# Side-chain requirements of a minibinder against an Acetobacteraceae di-heme enzyme

The target was a di-heme enzyme from Acetobacteraceae, or possibly one domain of it: MRGWRACVFLWAGVLVALVDARADTIPSPQQTAQTELGRYLFYDADLSQDGSISCATCHEQKHAFADGNKTHPGVTDDAGIRNVPSLANVGSFHTLTWIDQHLTTLEQQFFVPVFGHTPVEMGMINRQEMVVRVAGKACYKALFAKAFPDQSPHISSKTIAQAVAAFERTLVSRQAVWDLPDHGQSLQSETQKMGATLFFGKAHCSRCHAPPLFTDQKFYRLVAADRTQIRTPSLRNIQVTAPYFHDGSASTLKEAISAHGLAHNLTEQETNNLTDFLQLLTDRTFLTNPAFSLPAQECR

The starting design was an 81-residue minibinder: MDIERLIKFVMEMLKRIYKIADELGFAKDYEEIEEYYMDRIVEAQGETDGMSAEEAYEYVKEKGLEFVEELREELEEEARQ

Modelled complex:
């Protein structure tokens, strides 16, 4: 069957193959190609309306793929509404955003910042503009053919989102001191050990920020008068992702700890000990890994 | 290839396609019709190896005009069924 209806039928059949990375620690050649392609796209500012902003502009590796600002301005210089979350370990999450429980895949989430209007972030008006821009860069022809050999055409809004999601799934951050045998106790200071005892005990932090990712991925009201539920963020790499909360309202970890709802009976020293404990969740290898960095050559 | 010129052309063709779809009773199918047209445009963009920037633009533009007419004929045929 030729024509526009045939495209619809073929499209419906393409979504069946999910890659199971659990069983094999070595990625397939196709998974490797999709990851490489996704890395180029993640750093490609030509996915924004005016060529000024890439995914990496808001998700900086040195901030564990978060942003160092309260909110990030988009291409129109409008202030963002939400603090930019870290992408570390995002492939292990089943909920992705501060408030929207319906966005459960990285492919779905990709389209929100690219085409969103409230606020305008990357400012691409429509999927068609994005596709024309990507297809017009000669380097992408070979990269997409290798990454998506069974798609015709290889380049589409769907395969662009799939490639970016494939790269994001490789952003695994599990090499902090806390990940060592016995949680690296021989490397912990006394205040870090005291902080761990508080985190898992008196302060009750682990009830929501549960190991191993230091999130339960559940949504909670932060303020009794506000019905908006906020996703529990992962605390991995939290030392480098200031400011904190969904609105960026806490400039420091001490402010974030103190600002949790319900009264906390923590002394200033106990708060300092919790902050020291959270340093054990910083994965310095992740923050500098060249596999996650800007490609040495731009895709032209 | 002059991507800004090509984007302007493609957006103009999509306006024609929306009008055709609306006139023929396919306004609820805009997304599928857009996807079909864009797949054809991407195929044409992929056929420009070795062309100058102007040659590539003109090739894709010529193909894009052909695709609008092919789509019109296909929608007209479907509307008769």
């Amino acid at each position: 069957m030729r024509g526009w209806r045939a495209c619809v039928f073929l499209w419906a059949g393409v979504l069946v193959a999910l890659v199971d990375a659990r069983a094999d620690t070595i990625p397939s050649p196709q998974q490797t190609a999709q990851t490489e392609l996704g890395r180029y796209l993640f750093y490609d500012a030509d996915l924004s309306q005016d060529g000024s902003i890439s995914c990496a502009t808001c998700h900086e590796q040195k901030h564990a793929f978060a942003d160092g600002n309260k909110t990030h301005p988009g291409v129109t210089d409008d202030a963002g509404i939400r603090n930019v979350p870290s992408l570390a370990n995002v492939g292990s999450f089943h909920t992705l955003t501060w408030i929207d429980q319906h966005l459960t895949t990285l492919e779905q989430q990709f389209f929100v910042p690219v085409f969103g209007h409230t606020p305008v972030e990357m400012g691409m008006i429509n999927r068609q503009e994005m596709v024309v821009r990507v297809a017009g860069k000669a380097c992408y022809k070979a990269l997409f053919a290798k990454a998506f050999p069974d798609q015709s055409p290889h380049i589409s809004s769907k395969t662009i989102a799939q490639a970016v999601a494939a790269f994001e799934r490789t952003l695994v951050s599990r090499q902090a001191v806390w990940d060592l045998p016995d949680h690296g106790q021989s490397l912990q200071s006394e205040t870090q050990k005291m902080g761990a005892t508080l985190f898992f005990g008196k302060a009750h932090c682990s009830r929501c920020h549960a190991p191993p990712l230091f999130t339960d991925q559940k949504f909670y009201r932060l303020v009794a008068a506000d019905r908006t539920q906020i996703r529990t963020p992962s605390l991995r790499n939290i030392q480098v992702t200031a400011p904190y909360f969904h609105d960026g309202s806490a400039s420091t970890l001490k402010e974030a700890i103190s600002a949790h709802g319900l009264a906390h009976n923590l002394t200033e020293q106990e708060t300092n000990n919790l902050t020291d404990f959270l340093q054990l969740l910083t994965d310095r290898t992740f923050l500098t890994n060249p596999a996650f960095s800007l490609p040495a050559q731009e895709c032209r | 290839m002059d991507i800004e010129r090509l984007i302007k052309f493609v957006m103009e063709m999509l306006k024609r396609i929306y009008k055709i779809a609306d006139e023929l009773g396919f306004a609820k199918d805009y997304e599928e019709i857009e996807e079909y047209y864009m797949d054809r445009i991407v195929e044409a963009q992929g056929e420009t190896d070795g062309m100058s920037a102007e040659e590539a633009y003109e090739y894709v533009k010529e193909k894009g005009l052909e695709f609008v007419e092919e789509l019109r004929e296909e929608l007209e045929e479907e509307a008769r069924q």

In the starting model, binder helices 1 and 2 lay against the target helix spanning Q128 to G136, with helix 2 also reaching target K141 and P153. Binder helices 2 and 3 surrounded W4, near the target's N terminus. All structures and binding outcomes described here were predicted rather than measured. Each variant was made from, and compared with, the best design so far, termed the reference.

## The target's V132 helix and N-terminal segment

Binder Q45, which lay against target V132 and A135 and hydrogen-bonded to the V132 backbone, was shortened to asparagine. Following Q45N, the design was predicted to bind less tightly. N45 bonded to the target's A135 backbone instead and lost the packing, suggesting that a hydrogen bond could not replace coverage of this nonpolar patch.

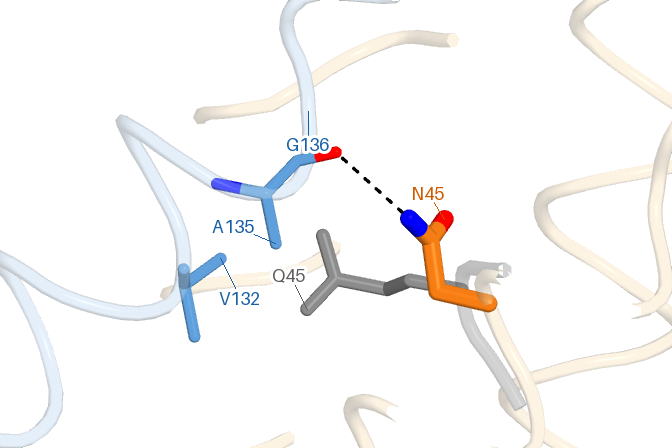
Q45N beside target V132, A135 and G136, with the old side chain gray, the new one orange and target residues blue. The close-ups each come from a single predicted structure, whose polar contacts are dashed; the text follows the consensus of the predictions, so the two can differ.

I7F/E34H/L75I altered all three binder helices. I7 had rested on target E129, V132 and R133, E34 had hydrogen-bonded to target Q128, and L75 had touched target W4. The substitutions made predicted binding far worse, and no reliable complex emerged. Phenylalanine may have crowded the target helix, although its effect was not isolated.

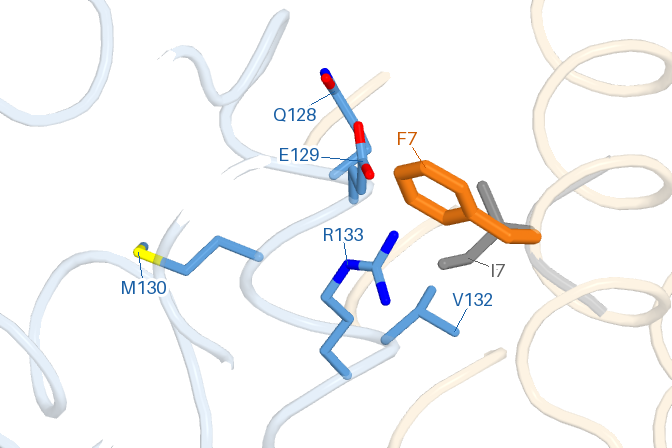
I7F, overlaid on the earlier design's pose, with target Q128, E129, V132 and R133.

M38A truncated a binder methionine that contacted target Q128 and V131. This variant was computed to bind far worse and could not be placed with confidence. The long, flexible side chain probably filled a space that a methyl group left empty.

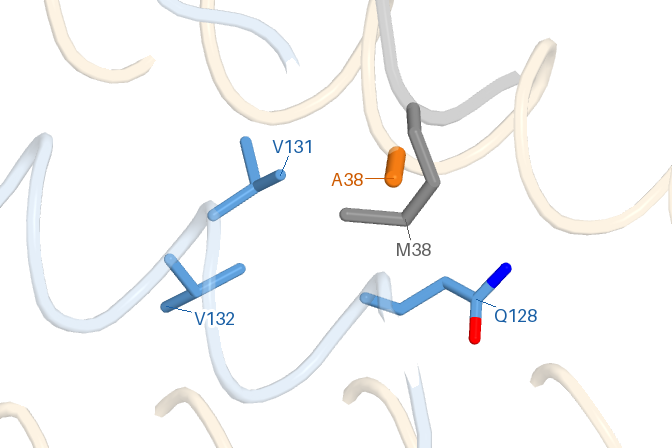
M38A with target Q128, V131 and V132.

E74D shortened a binder glutamate that hydrogen-bonded to the backbone of target W4. The substitution was predicted to be roughly neutral for binding. D74 lay against target R2 and formed a salt bridge with it, while binder V10 lost contact with target V132. The gains and losses may have balanced.

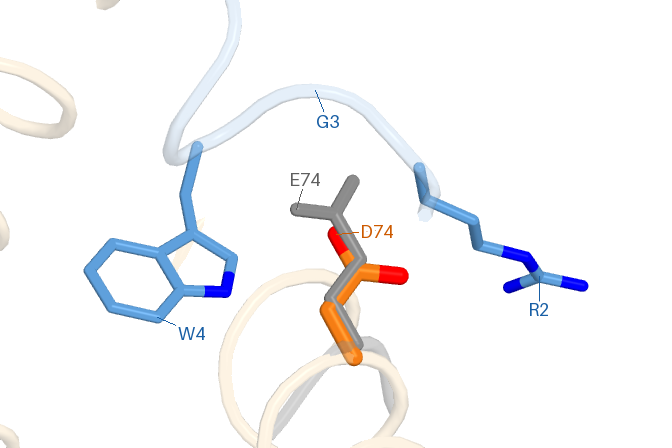
E74D with target R2, G3 and W4.

## The region around target A135, K141 and P153

In the reference, binder Y36 covered target G3, W4 and C7, V42 sat against target A135 and P153, and the G46 backbone hydrogen-bonded to target K141. Following Y36R/V42F/G46R, the design was expected to bind much less tightly. Its placement was uncertain, but an oversized ring at position 42 and added positive charge near target K141 were both plausible causes.

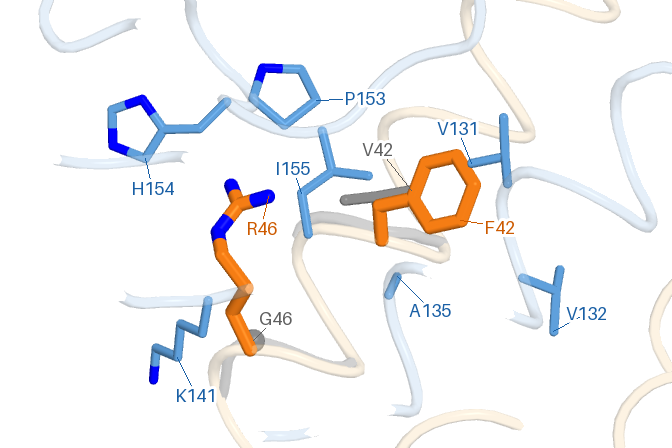
V42F and G46R, overlaid on the earlier design's pose, with target A135, K141 and P153.

V42F was next combined with substitutions at binder I33, which touched target W4, and E78, which lay against target W4 and R5, hydrogen-bonding to the former and salt-bridging to the latter. I33W/V42F/E78Y made modelled binding far worse, again without a dependable complex. The shared V42F suggested limited room beside target A135 and P153, but the lost salt bridge or bulky tryptophan could also have been responsible.

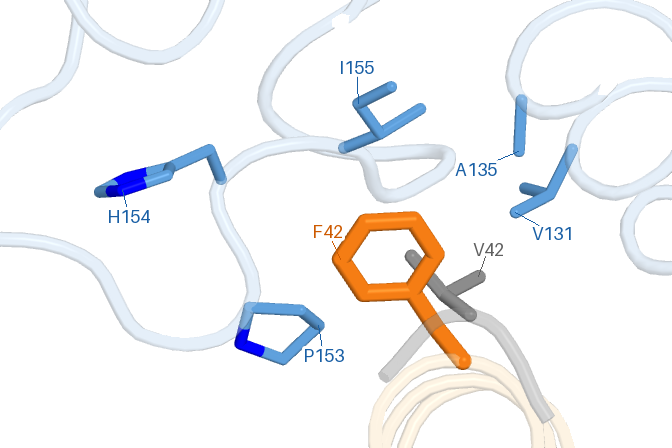
V42F with target V131, A135, P153 and I155.

Q45H put an imidazole ring where the binder's glutamine had engaged target V132 and A135. The variant was predicted to bind far worse. Like asparagine, histidine bonded to the target's A135 backbone and gave up the packing. Binder V42 also lost target A135, and a new hydrogen bond from binder E43 to target S152 apparently did not compensate.

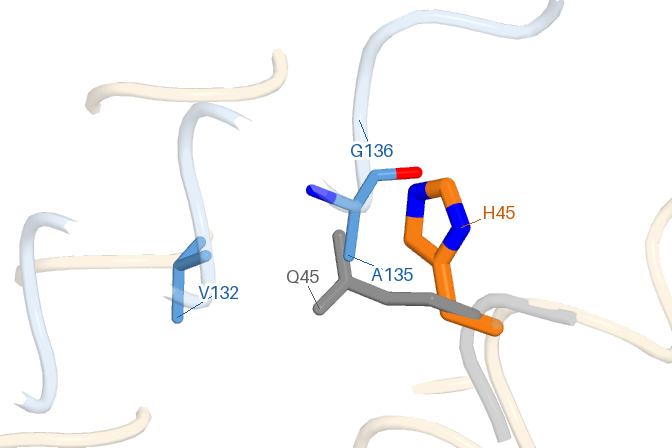
Q45H with target V132, A135 and G136.

V10I/G46D/L71F changed binder residues that contacted target V132, K141 and W4, respectively. The combination was computed to be strongly detrimental to binding. I10 only grazed target V132, which binder I3 now reached. D46 kept the backbone hydrogen bond and added packing against target K141, while F71 stayed on target W4. These modest shifts did not explain so large a loss.

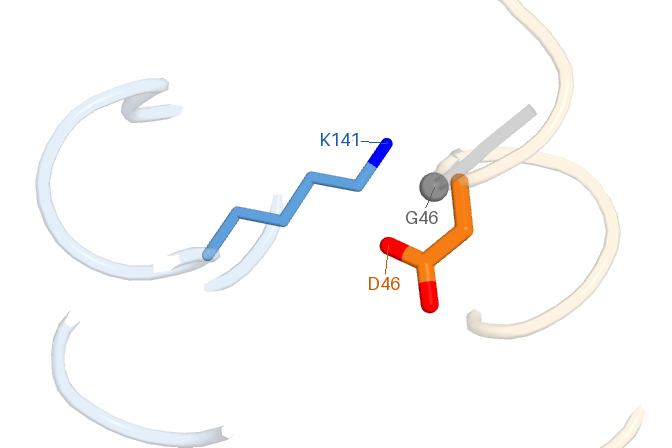
G46D with target K141.

## Contacts at target W4, Q128 and K141

Binder L14 rested on target Q128, E35 hydrogen-bonded to target W11, and Y36 covered target G3, W4 and C7. Following L14N/E35L/Y36R, the design was predicted to bind less tightly. N14 scarcely reached target Q128, and neither L35 nor R36 held a persistent contact. Binder F26 and D29 also lost target W4, and E32 lost target V8, consistent with a loosened hold on the N-terminal segment.

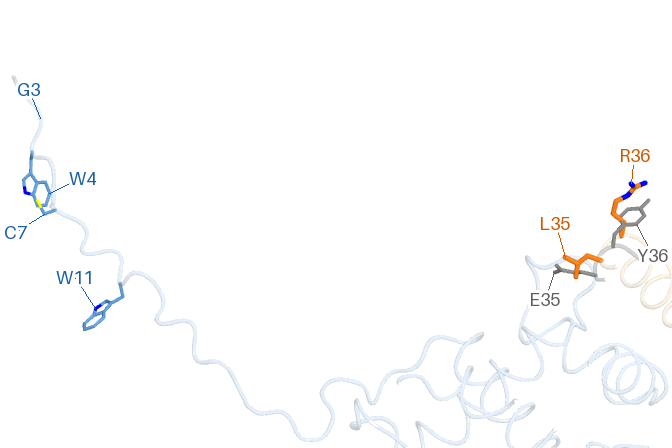
Y36R and E35L with target G3, W4, C7 and W11.

G46Q added a side chain where the binder had engaged target K141 through its backbone alone. It made predicted binding better, and this variant became the reference. Q46 retained that hydrogen bond, lay along target K141 and bonded to the target's A135 backbone, although binder E78 lost its packing against target R5. Glutamine probably filled unused space, and may also have stabilized helix 2 relative to glycine.

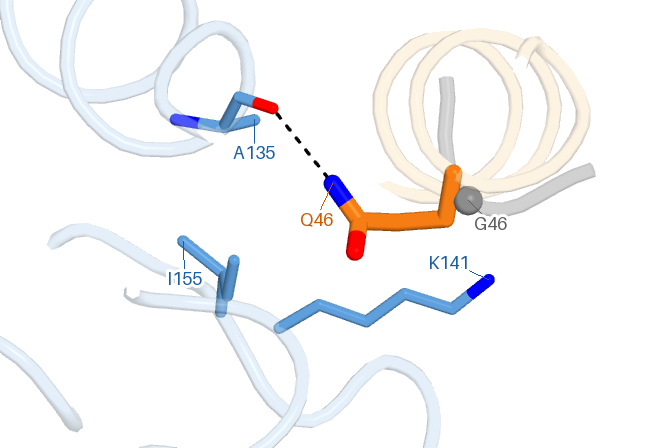
G46Q with target A135, K141 and I155.

## The faces of binder helices 1 and 3

On the G46Q background, L6Y enlarged a binder leucine that touched target V132. The variant was expected to bind far worse, and its position on the target was unresolved. A bulky ring with a hydroxyl group presumably fitted poorly into this aliphatic contact.

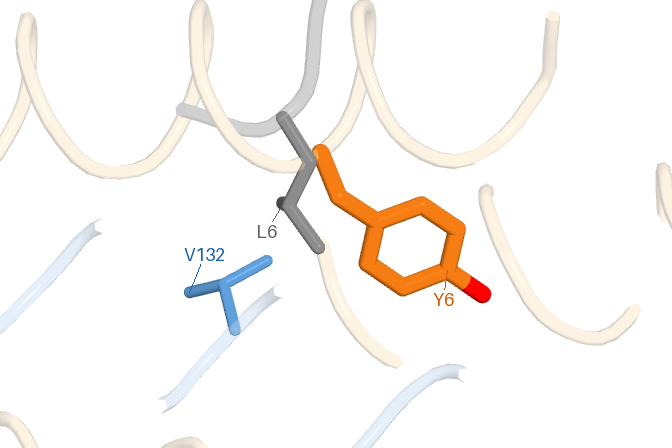
L6Y with target V132.

L14D/F26Y/D29T replaced the binder leucine on target Q128 together with residues bordering target W4. The set was predicted to be highly detrimental, and gave no trustworthy complex. Aspartate, which is charged and a poor helix former, may have disrupted packing at position 14, though the accompanying substitutions could not be excluded.

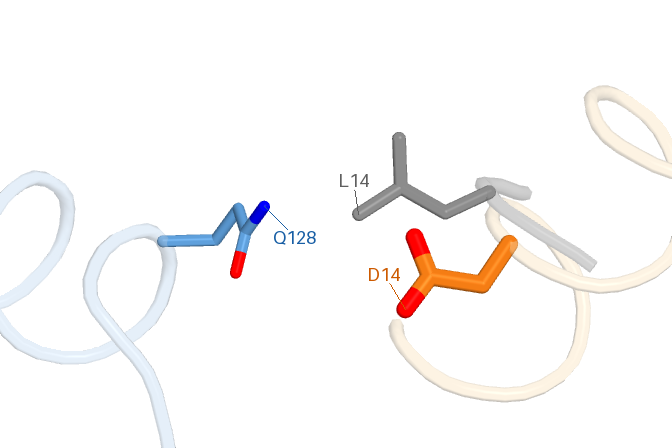
L14D, overlaid on the earlier design's pose, with target Q128.

E74D then recurred in the current reference, where binder E74 only brushed target G3 and W4. Following this substitution, the design was computed to bind about as tightly as before. D74 made only glancing contact with target R2, G3 and W4, as befitted a peripheral position.

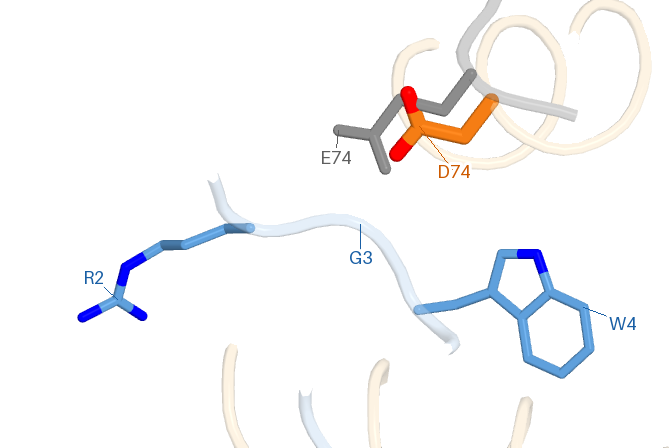
E74D beside target R2, G3 and W4.

E77S removed a binder carboxylate that had no lasting contact with the target. It made no appreciable difference to predicted binding. S77 likewise stayed clear of the target, and a new salt bridge between binder E43 and target R2 brought no evident benefit.

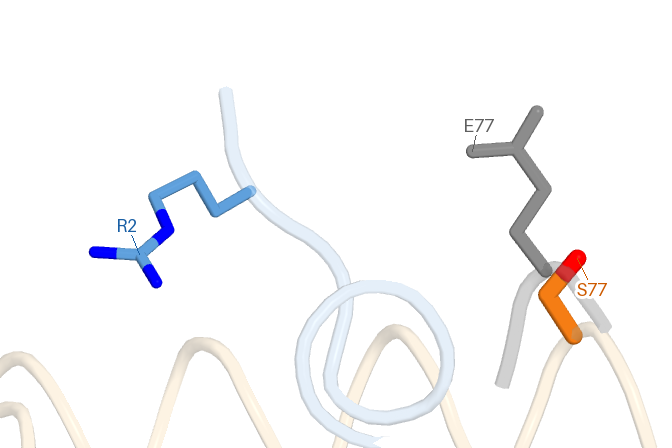
E77S with target R2.

## Along binder helix 2

D29E/I33L/Q45M altered binder D29 and I33, both against target W4, and Q45, which still covered target V132 and A135 and bonded to the V132 backbone. The variant was predicted to bind better and became the reference. E29 and L33 remained on target W4. M45 kept the packing without the hydrogen bond, and binder Q46 lost its bond to target A135. Methionine plausibly suited this nonpolar patch, but no single substitution could be credited.

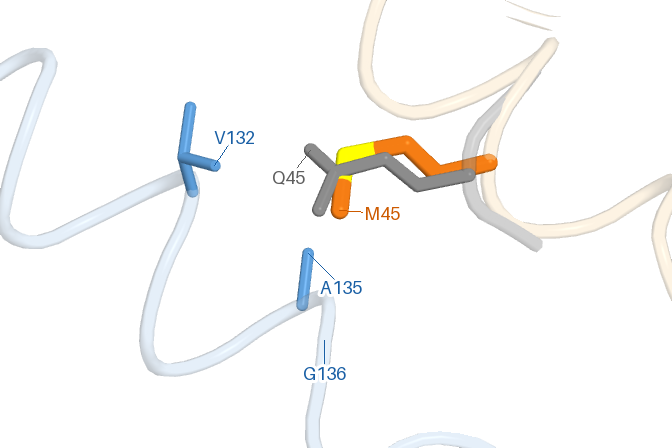
Q45M with target V132, A135 and G136.

F26M/Y36F/M45E changed binder F26, by now only grazing target R5, along with Y36 on target G3, W4 and C7, and M45 on target V132 and A135. Together they were computed to be strongly detrimental to binding. M26 reached target W4, F36 and E45 preserved the earlier packing, and E45 and Q46 bonded to the target backbone at G136 and A135, respectively. Partial burial of the E45 charge may have been costly, as may a new close approach of binder E4 to the like-charged target E129. Loss of the Y36 hydroxyl was not tested separately.

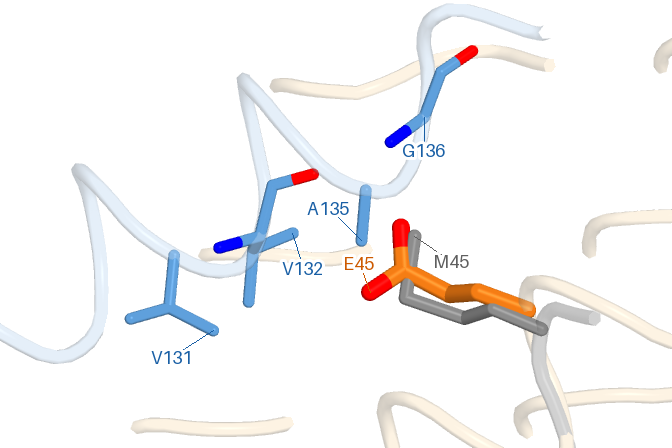
M45E with target V131, V132, A135 and G136.

Binder D22 had no stable target contact, E29 touched target W4, and Q46 engaged target K141 through packing and a backbone hydrogen bond. Following D22K/E29D/Q46D, the design was predicted to bind about as tightly as the reference, which was retained. K22 and D29 held no lasting contact, and D46 kept only the packing. Its negative charge near target K141 may have offset the losses, and its tolerance here suggested that aspartate alone did not explain the V10I/G46D/L71F result.

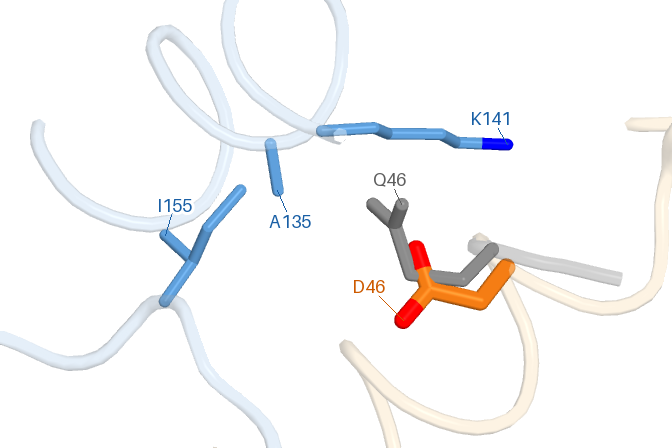
Q46D with target A135, K141 and I155.

## The interface as a whole

The best design overall carried D29E/I33L/Q45M/G46Q and was predicted to bind better than the starting design, with a confidently modelled interface: MDIERLIKFVMEMLKRIYKIADELGFAKEYEELEEYYMDRIVEAMQETDGMSAEEAYEYVKEKGLEFVEELREELEEEARQ

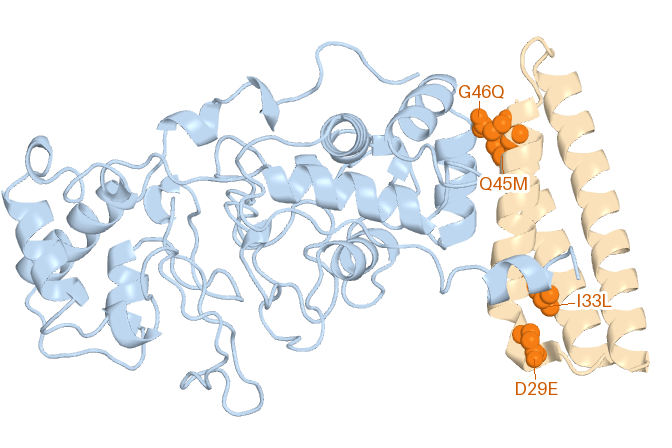
The final complex, with the target pale blue, the binder pale orange and side chains that differ from the start as orange spheres.

The predictions favored aliphatic binder side chains along the target's Q128 to A135 surface. The clearest evidence concerned L6 and M38, where enlargement to tyrosine and truncation to alanine, respectively, were very costly. Support for I7, L14 and V42 came only from combined substitutions. Binder position 45 appeared to need a long, flexible, uncharged residue covering target V132 and A135, and at position 46 glutamine was preferred to glycine beside target K141.

Around the target's W4 segment, the favored design used binder E29, L33, Y36, L71 and L75, while binder E4, D49 and E78 formed salt bridges with target R133, K141 and R5, respectively. Binder positions 74 and 77 tolerated the substitutions tried. The predictions disfavored asparagine or histidine at binder position 45 and, less certainly, glutamate there, aromatic bulk at 7 or 42, short polar residues at 14, and arginine at 36.